Client: How does a small protein cover a surface that is oily and polar at once? This site on a DUF3515 family protein from Micrococcaceae mixes valines, prolines and aromatic rings with exposed backbone, a lysine and several acids. A binder has to cover the first group without leaving the second unpaired. Here are the sequences.
Target: MPLLTACSSVAAVDAAPDASNPLCADMMVVLPDIIGDADRRTTTSQSTSAWGDPSKVVLRCGVQVPTPTSDPCVSVNDVDWVAHEDDKTGIWTLTTYGRTPATEVVLDPNVIPSSTVLASLADAAAKIPAQKACVSVDKSEQL
Starting binder, an 82-residue minibinder: GNVEIKPSLPEDLVENPYEFAKYFFEYVDSAILMYEDLSDEEIEEVAKEYYELLKKYLPEDEESFEEFLESLKSFYRRKKRR

A model of the two together, with the target as the first chain:
């Protein structure tokens, strides 16, 4: 390894309010080392992770659980997320639905496909048990 | 498949139809943006599923399926052309 440095950059990420929840630790230990072509980076705070340099994906465990909103639900590998697009930037914030504590994932779908990210994170996100789920539109009529 | 995005609803909204009615059109507009590279035919398939919810939860709304579909196509094309 040359002494002239492999640049190691630390991503500045603020901890979520419930970052110390033990369930976040269960999830964090199984996070993937790579998502797409983006390698995992060191972050500045508890229960956070980032992939890519510059970051393509940023994760925080311990955010507020989503409330019923106009934001759509997406399911990937049996993990449900509520997706919110910032109108000005096109940045997506995806928050696990039905799992407490909730996990937040921020990405730009023009930089990395959301389906790739959510599929890569599904096993880790599932370490936090679900108590609610998103249901298919067809099945909603059966209620 | 297992990475396919499909029309779906949070369970809380299904259990609260009055609340869903307040956000129906905003929800559908936001949901269509989660799909990538939809053809007009695929947009129509998604629109059919959401239109059934429109008739169920907003029965007083007089928008026809064709009006709903054209509105959704127009919105999708505008947002995806960025």
């Amino acid at each position: 390894m040359p002494l002239l440095t492999a640049c190691s950059s630390v991503a500045a990420v603020d901890a979520a309010p419930d970052a110390s929840n033990p369930l976040c630790a269960d999830m964090m230990v199984v996070l993937p080392d790579i998502i797409g072509d983006a390698d995992r980076r060191t972050t500045t705070s508890q229960s956070t992770s980032a992939w890519g340099d510059p970051s393509k994906v940023v994760l925080r465990c311990g955010v507020q659980v989503p409330t019923p909103t106009s934001d759509p639900c997406v399911s990937v590998n049996d993990v449900d997320w509520v997706a919110h697009e910032d109108d000005k930037t096109g940045i997506w914030t995806l928050t696990t639905y039905g799992r407490t504590p909730a996990t937040e994932v921020v990405l730009d779908p023009n930089v990395i496909p959301s389906s790739t990210v959510l599929a890569s994170l599904a096993d880790a996100a599932a370490k936090i048990p679900a108590q609610k789920a998103c249901v298919s539109v067809d099945k909603s009529e059966q209620l | 498949g297992n990475v396919e995005i499909k029309p779906s609803l949070p369970e809380d909204l299904v259990e609260n139809p009055y609340e869903f009615a307040k956000y129906f059109f905003e929800y559908v507009d936001s949901a269509i943006l989660m799909y990538e590279d939809l053809s007009d035919e695929e947009i129509e398939e998604v629109a059919k599923e959401y239109y059934e919810l429109l008739k169920k939860y907003l029965p007083e709304d007089e928008e026809s399926f064709e009006e709903f579909l054209e509105s959704l196509k127009s919105f999708y094309r505008r947002k995806k052309r960025r």
How far can we trust what you tell me about them?

Consultant: Structures and verdicts are both computed: they say how good an interface is predicted to be, and no experiment stands behind them. In the starting model, the binder's first loop runs beside target strand C73 to V76, binder Y27 and M34 on helix 2 lie against target P72, and binder D12 on helix 1 pairs with target K132. Each step is compared with the parent sequence, meaning the best design so far.

Client: Start with D12E, near the beginning of helix 1. Is it a downgrade from the parent sequence?

Consultant: Yes, a large downgrade, by prediction. In the parent sequence, binder D12 forms a salt bridge with target K132, hydrogen-bonds to target Y97 and touches target P68. With E12 the model finds no placement it trusts, so there are no new contacts to read. The charge is unchanged, so my inference is that the longer side chain doesn't suit this particular parent sequence, which stays as it was.

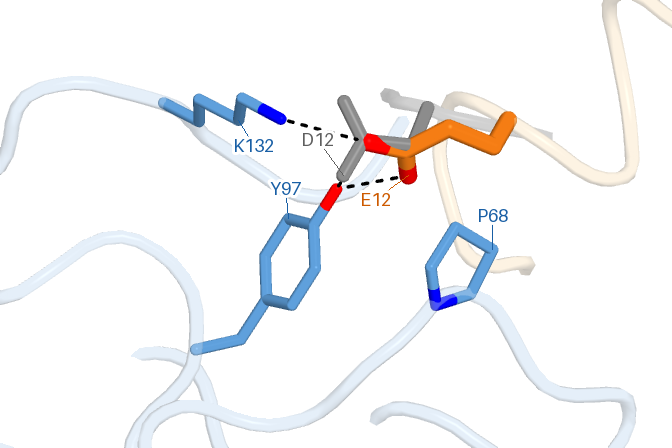
D12E beside target P68, Y97 and K132, with the old side chain in gray, the new one in orange and the target's residues in blue. Dashes in these pictures mark polar contacts in a single prediction; the description keeps to bonds found in a majority of the models.

Client: Next, I5V in the first loop with Y27F and M34E on helix 2. Better, worse or the same for binding the target?

Consultant: Much worse, as predicted. Binder I5 packs against target V74. Binder Y27 covers target S70, D71 and P72, and its side chain hydrogen-bonds to the backbone of C73. Binder M34 sits among target P72, V74, A83 and W92. The variant has no reliable pose. M34E would put a charge among oily residues, a plausible cause, but the three replacements can't be separated. The parent sequence stands.

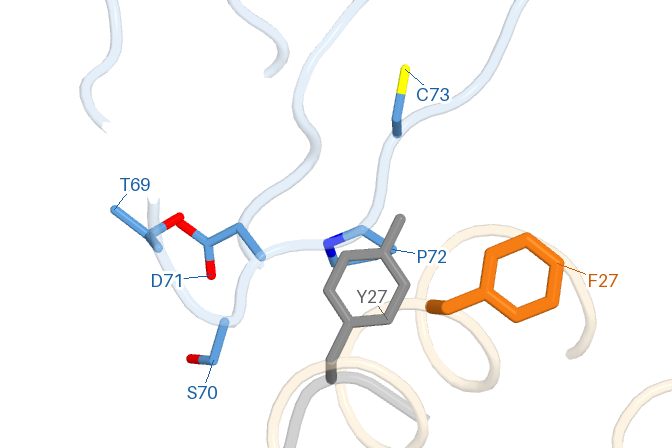
Y27F laid onto the earlier design's pose, near target S70, D71, P72 and C73.

Client: How does predicted affinity change with N2D and P7I, both in the first loop?

Consultant: It falls sharply. Binder N2 only grazes target V76 and N77. Binder P7 packs on target V137 and shares a backbone-to-backbone hydrogen bond with it. Confidence in the docked position disappears with the pair, and the contacts don't explain why, since isoleucine is oily too. We keep the parent sequence.

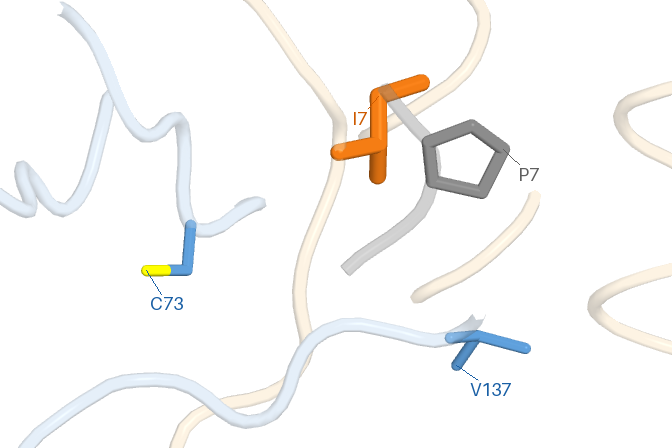
P7I near target C73 and V137.

Client: Would you keep or drop L13F on helix 1, Y23F on helix 2 and Y50L on helix 3, taken together?

Consultant: Drop them; predicted binding suffers badly. In the parent sequence, binder L13 rests on target P68, Y23 on target S70 and Y50 on target V137. The model can't place the variant convincingly. All three new side chains are oily, so altered shape may matter more than lost oiliness, but the set doesn't show which replacement is to blame. Nothing carries forward.

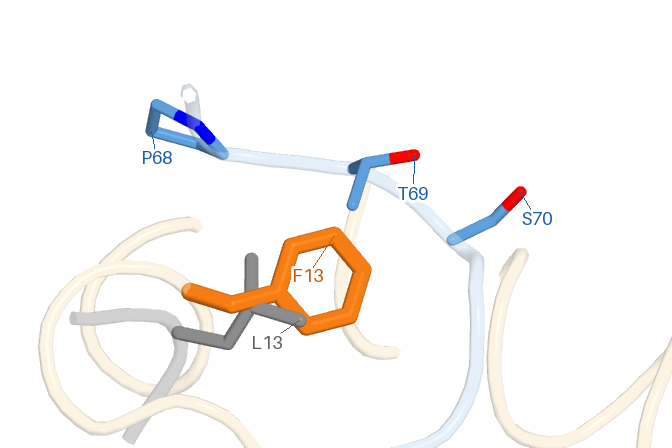
L13F near target P68, T69 and S70.

Client: Y27F and M34E return, now with R77K on helix 4. Does that push affinity up or down?

Consultant: Down, and a long way, by prediction. Binder R77 has no steady contact with the target, and lysine keeps its positive charge, so it is an unlikely culprit. That leaves the loss of Y27's hydroxyl, which bonds to target C73's backbone, and the new charge beside target W92. Again no dependable pose emerges, this time without I5V in the mix. The parent sequence is unchanged.

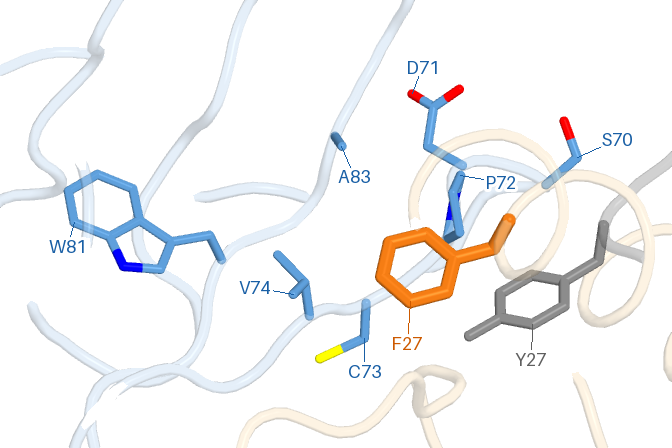
Y27F laid onto the earlier design's pose, near target S70, D71, P72 and C73.

Client: What about Y27L by itself: should it be considered an upgrade or a downgrade?

Consultant: A large downgrade in the predictions, and here the loss belongs to one replacement. Binder Y27 packs on target S70, D71 and P72 and hydrogen-bonds to the backbone of C73. Leucine is oily but has neither ring nor hydroxyl, which probably matters at this mixed spot. The predicted complex is no longer trustworthy, so Y27 stays.

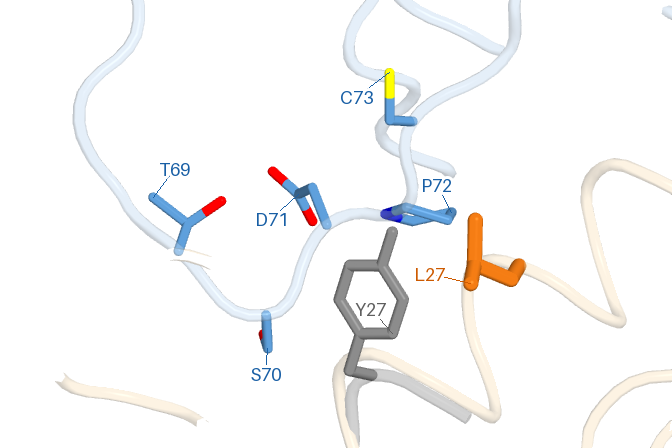
Y27L laid onto the earlier design's pose, near target S70, D71, P72 and C73.

Client: Is the variant with Y23H and Y27F on helix 2 and L53R on helix 3 better, worse or the same?

Consultant: Far worse, by prediction. Binder Y23 touches target S70, Y27 makes the contacts just described, and L53 packs on target V137. No firm binding position survives. L53R would set a charge against an oily valine, a reasonable suspect, though the blame can't be divided. The parent sequence remains.

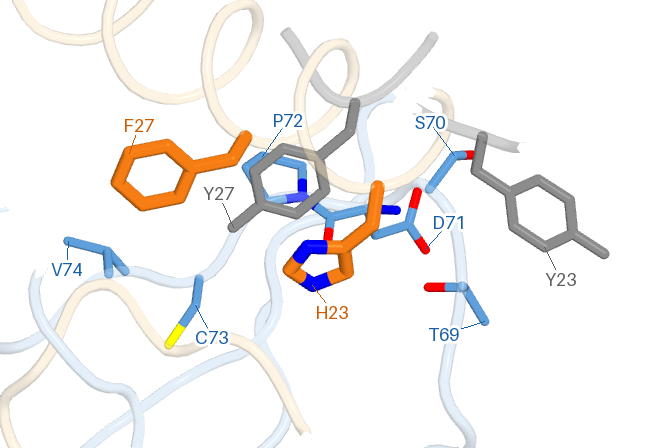
Y23H and Y27F laid onto the earlier design's pose, near target S70, D71, P72 and C73.

Client: Describe the change in predicted affinity from P10L in the loop, D12Y on helix 1 and K56N on helix 3.

Consultant: It drops steeply. Binder P10 packs on target C73 and Y97, D12 holds target K132 and Y97, and K56 lightly brushes target S140 and E141. The variant's pose is too uncertain to use. D12Y removes the negative charge facing K132, which likely hurts, but the other two changes may contribute. We go on from the same parent sequence.

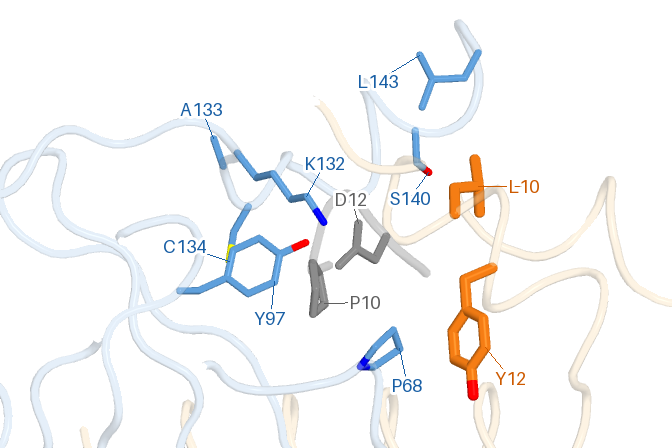
P10L and D12Y laid onto the earlier design's pose, near target P68, Y97 and K132.

Client: L13F alone, then. Keep it or drop it?

Consultant: Drop it; predicted binding suffers badly. Binder L13 packs on target P68, and with phenylalanine there the model loses its confident fit. Both residues are oily, so the bulkier ring is the likelier problem. L13 stays.

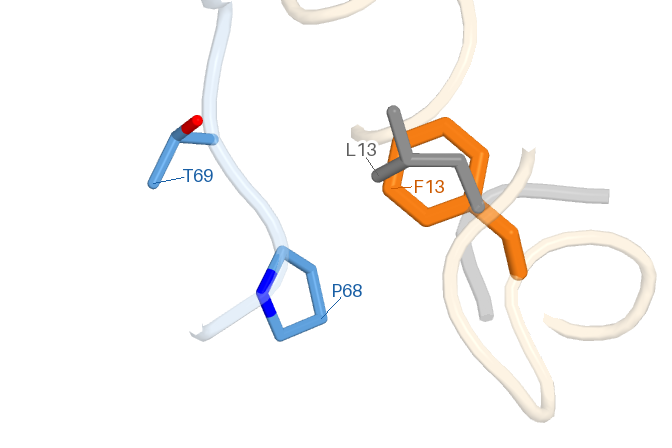
L13F laid onto the earlier design's pose, near target P68 and T69.

Client: I'd welcome your opinion on V3L and S8K in the loop plus V14Y on helix 1. Up or down?

Consultant: Down by a wide margin, in the predictions. Binder V3 packs on target V76, the S8 side chain hydrogen-bonds to the backbone of target C73, and V14 packs on target V135, S140 and L143. No credible docking results. Every new side chain is larger, so crowding is a fair inference, without a single culprit. The parent sequence holds.

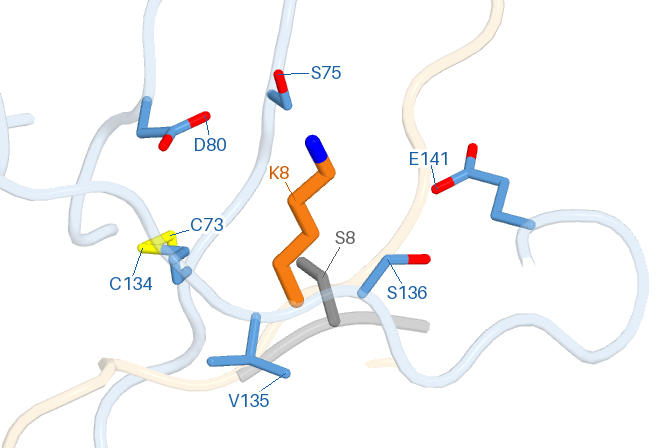
S8K near target C73, S75, C134 and S136.

Client: Does S8T in the loop with A31K on helix 2 count as an upgrade?

Consultant: No, a large predicted downgrade. Threonine keeps the hydroxyl that S8 uses on target C73's backbone but adds bulk. Binder A31 packs on target P72, where lysine brings length and charge. The pose becomes unreliable. Extra size could be the trouble at either position, and the pair can't tell us which. Neither is adopted.

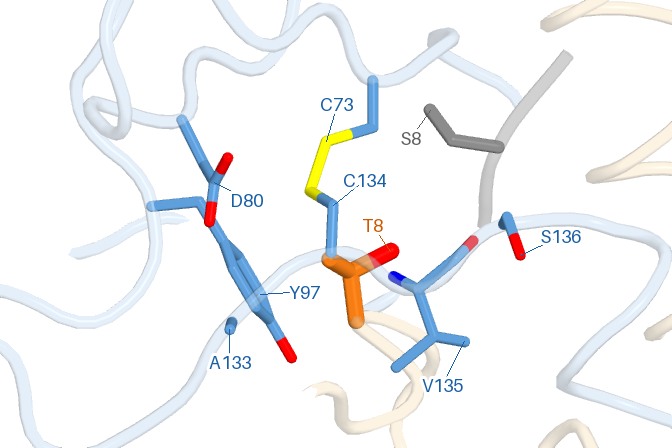
S8T laid onto the earlier design's pose, near target C73, C134 and S136.

Client: L9I in the loop, V14N on helix 1 and Y57F on helix 3: better, worse or the same?

Consultant: Far worse, as modelled. Binder L9 shares a backbone-to-backbone hydrogen bond with target V135, V14 packs on target V135, S140 and L143, and Y57 just reaches target S140. The variant has no position the model trusts. V14N puts a polar group against oily neighbors, a possible cause among three. The parent sequence is kept.

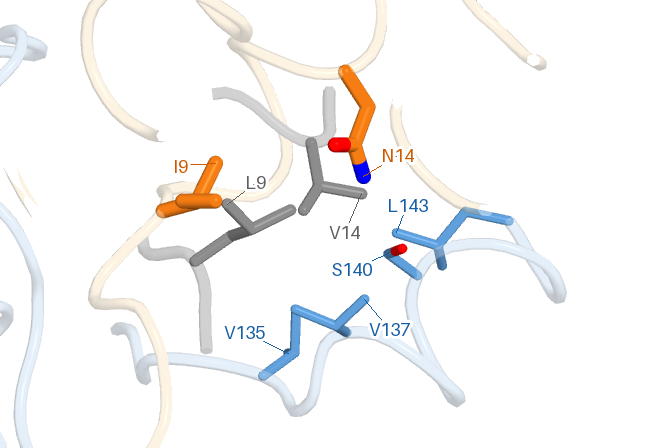
L9I and V14N laid onto the earlier design's pose, near target V135, V137, S140 and L143.

Client: How does predicted affinity respond to I5V in the loop and L53V on helix 3?

Consultant: It falls sharply. Binder I5 packs on target V74 and L53 on target V137. Valine is oily but smaller, so both contacts may be underfilled, though neither replacement is tested alone here. The binding mode can't be pinned down. Both originals stay.

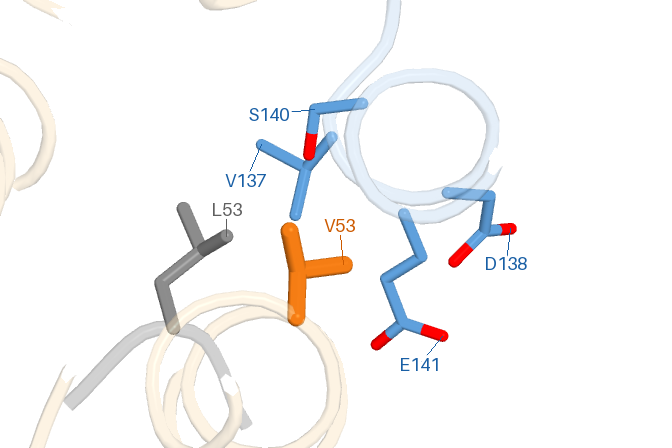
L53V laid onto the earlier design's pose, near target V137, S140 and E141.

Client: Would you keep E36W, in the loop after helix 2, with R82Y at the C-terminus?

Consultant: No, drop them; predicted binding suffers badly. Binder E36 makes only slight contact with target P113 and S114, and R82 has no steady contact. The model loses its grip on the pose, yet these contacts don't explain so large a loss. The parent sequence continues.

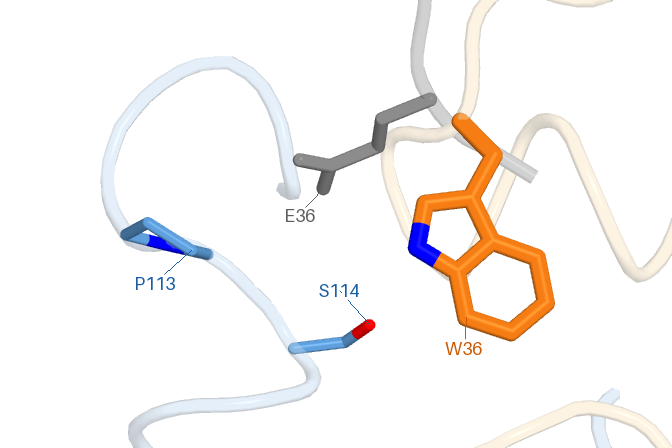
E36W laid onto the earlier design's pose, near target P113 and S114.

Client: And E11L on helix 1 with M34Y on helix 2: up or down?

Consultant: Far down, by prediction. Binder E11 packs on target Y97, and its side chain hydrogen-bonds to the backbone of target A133, which leucine cannot do. Binder M34 sits among target P72, V74, A83 and W92, where tyrosine is bulkier and more polar. No settled pose appears, and either change could be responsible. Neither is retained.

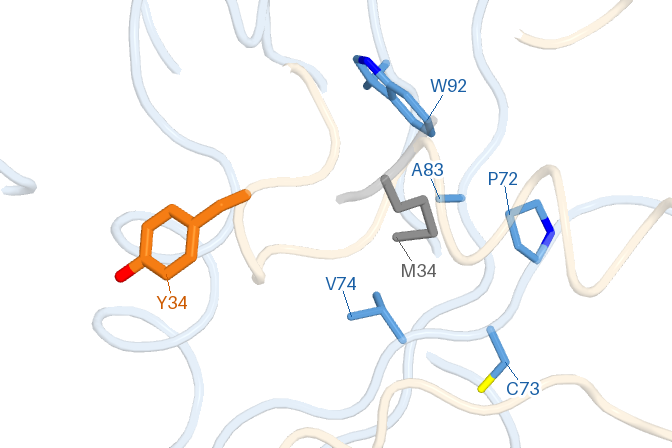
M34Y laid onto the earlier design's pose, near target P72, V74, A83 and W92.

Client: Now Y23N alone, on helix 2. Is it a downgrade?

Consultant: No, a predicted upgrade. Binder Y23 packs on target S70, while N23 makes no steady contact. The gains lie elsewhere: binder K6 forms a salt bridge with target D138, S8 packs on target S136 and E11 on target K132. Binder P7 loses its contacts with target V137, and V14 its packing on V135. Perhaps the smaller side chain lets the binder settle differently. N23 joins the parent sequence.

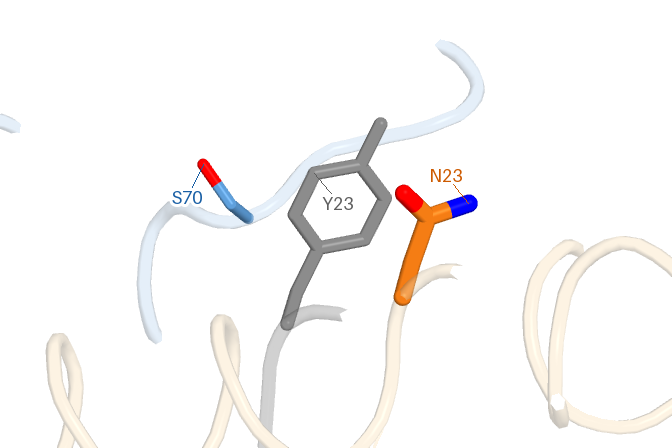
Y23N near target S70.

Client: With N23 in place, is Y27I better, worse or the same?

Consultant: Far worse, by prediction. Binder I27 touches only target S70, losing D71, P72 and the hydrogen bond to C73's backbone. Binder V14 regains target V135, but K6 loses its salt bridge with D138 and E52 its packing on V137. Isoleucine has no hydroxyl to replace tyrosine's, a likely part of the cost. Y27 stays.

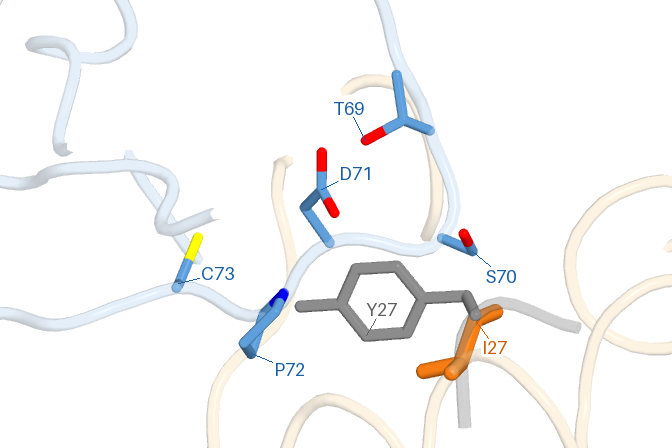
Y27I near target S70, D71, P72 and C73.

Client: What happens to predicted affinity with E19L and M34L, both on helix 2?

Consultant: It rises. Binder E19 had no steady contact, whereas L19 packs on target T69. L34 keeps M34's packing on target P72 and W92, and binder E26 now touches target S70. In exchange, binder I5 leaves target V74 and K56 loses its hydrogen bond to S140's backbone. Oily side chains seem to suit both places, though the pair shares the credit. Both enter the parent sequence.

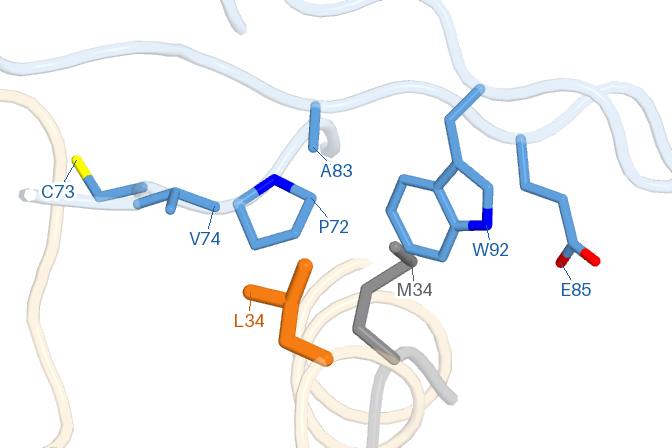
M34L near target P72, V74, A83 and W92.

Client: Keep or drop D12E on helix 1, S30K on helix 2 and E52I on helix 3?

Consultant: Keep them; predicted binding improves. Binder E12 retains the salt bridge with target K132 and a hydrogen bond to Y97. K30 still packs on target P72 and adds a salt bridge with D71 and a hydrogen bond to S70. I52 packs on target V137, where E52 had no steady contact. Binder I5 regains target V74, while E11 loses its packing on Y97 and its backbone bond with A133. Opposite charges at K30 and D71 plausibly help, but the set can't be split. D12E fails alone in the starting sequence, so its effect may depend on its surroundings. All three carry forward.

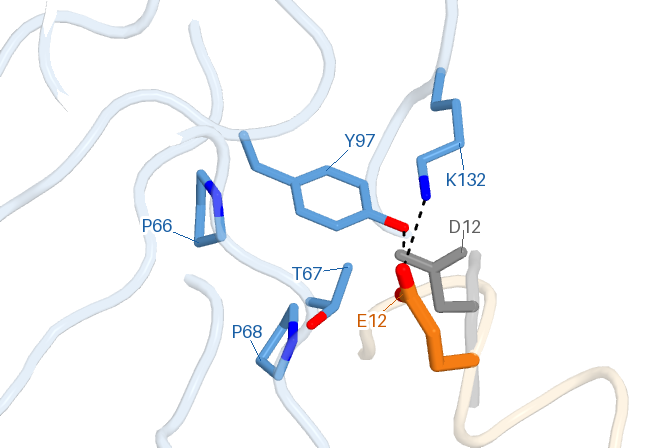
D12E near target P68, Y97 and K132.

Client: Which design is best overall, and what does it look like?

Consultant: This last variant, predicted to be far better than the start. It carries D12E, E19L, Y23N, S30K, M34L and E52I.
Best design: GNVEIKPSLPEELVENPYLFAKNFFEYVDKAILLYEDLSDEEIEEVAKEYYILLKKYLPEDEESFEEFLESLKSFYRRKKRR

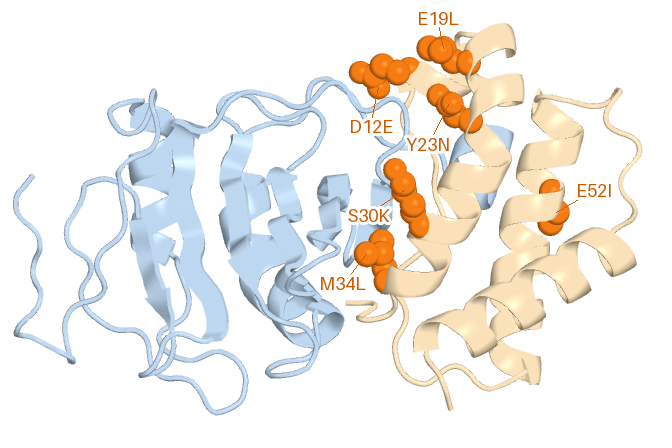
The whole final complex, target in pale blue and binder in pale orange, with the side chains that differ from the start as orange spheres.

Client: So what does this target want from a binder?

Consultant: The predictions favor tyrosine at binder 27, against target P72 and C73's backbone: leucine and isoleucine each fail alone, and phenylalanine fails in every set that includes it. At 34, beside target W92, they favor an oily, uncharged side chain. Methionine and leucine serve, while glutamate and tyrosine appear only in losing sets.

Position 12 wants an acid for target K132, with its best length depending on the rest of the design. Lysine at 30 suits target D71, and oily residues at 52 and 53 suit target V137, though both new residues arrive in a set. Asparagine at 23 is favored on its own evidence. The first loop should keep its backbone bonds to target S75 and V135, with a small serine at 8.

Avoid phenylalanine at 13. Be wary of charge against the oily patches and of extra bulk at 8, 14 and 31, where the warnings come from combined replacements and remain tentative.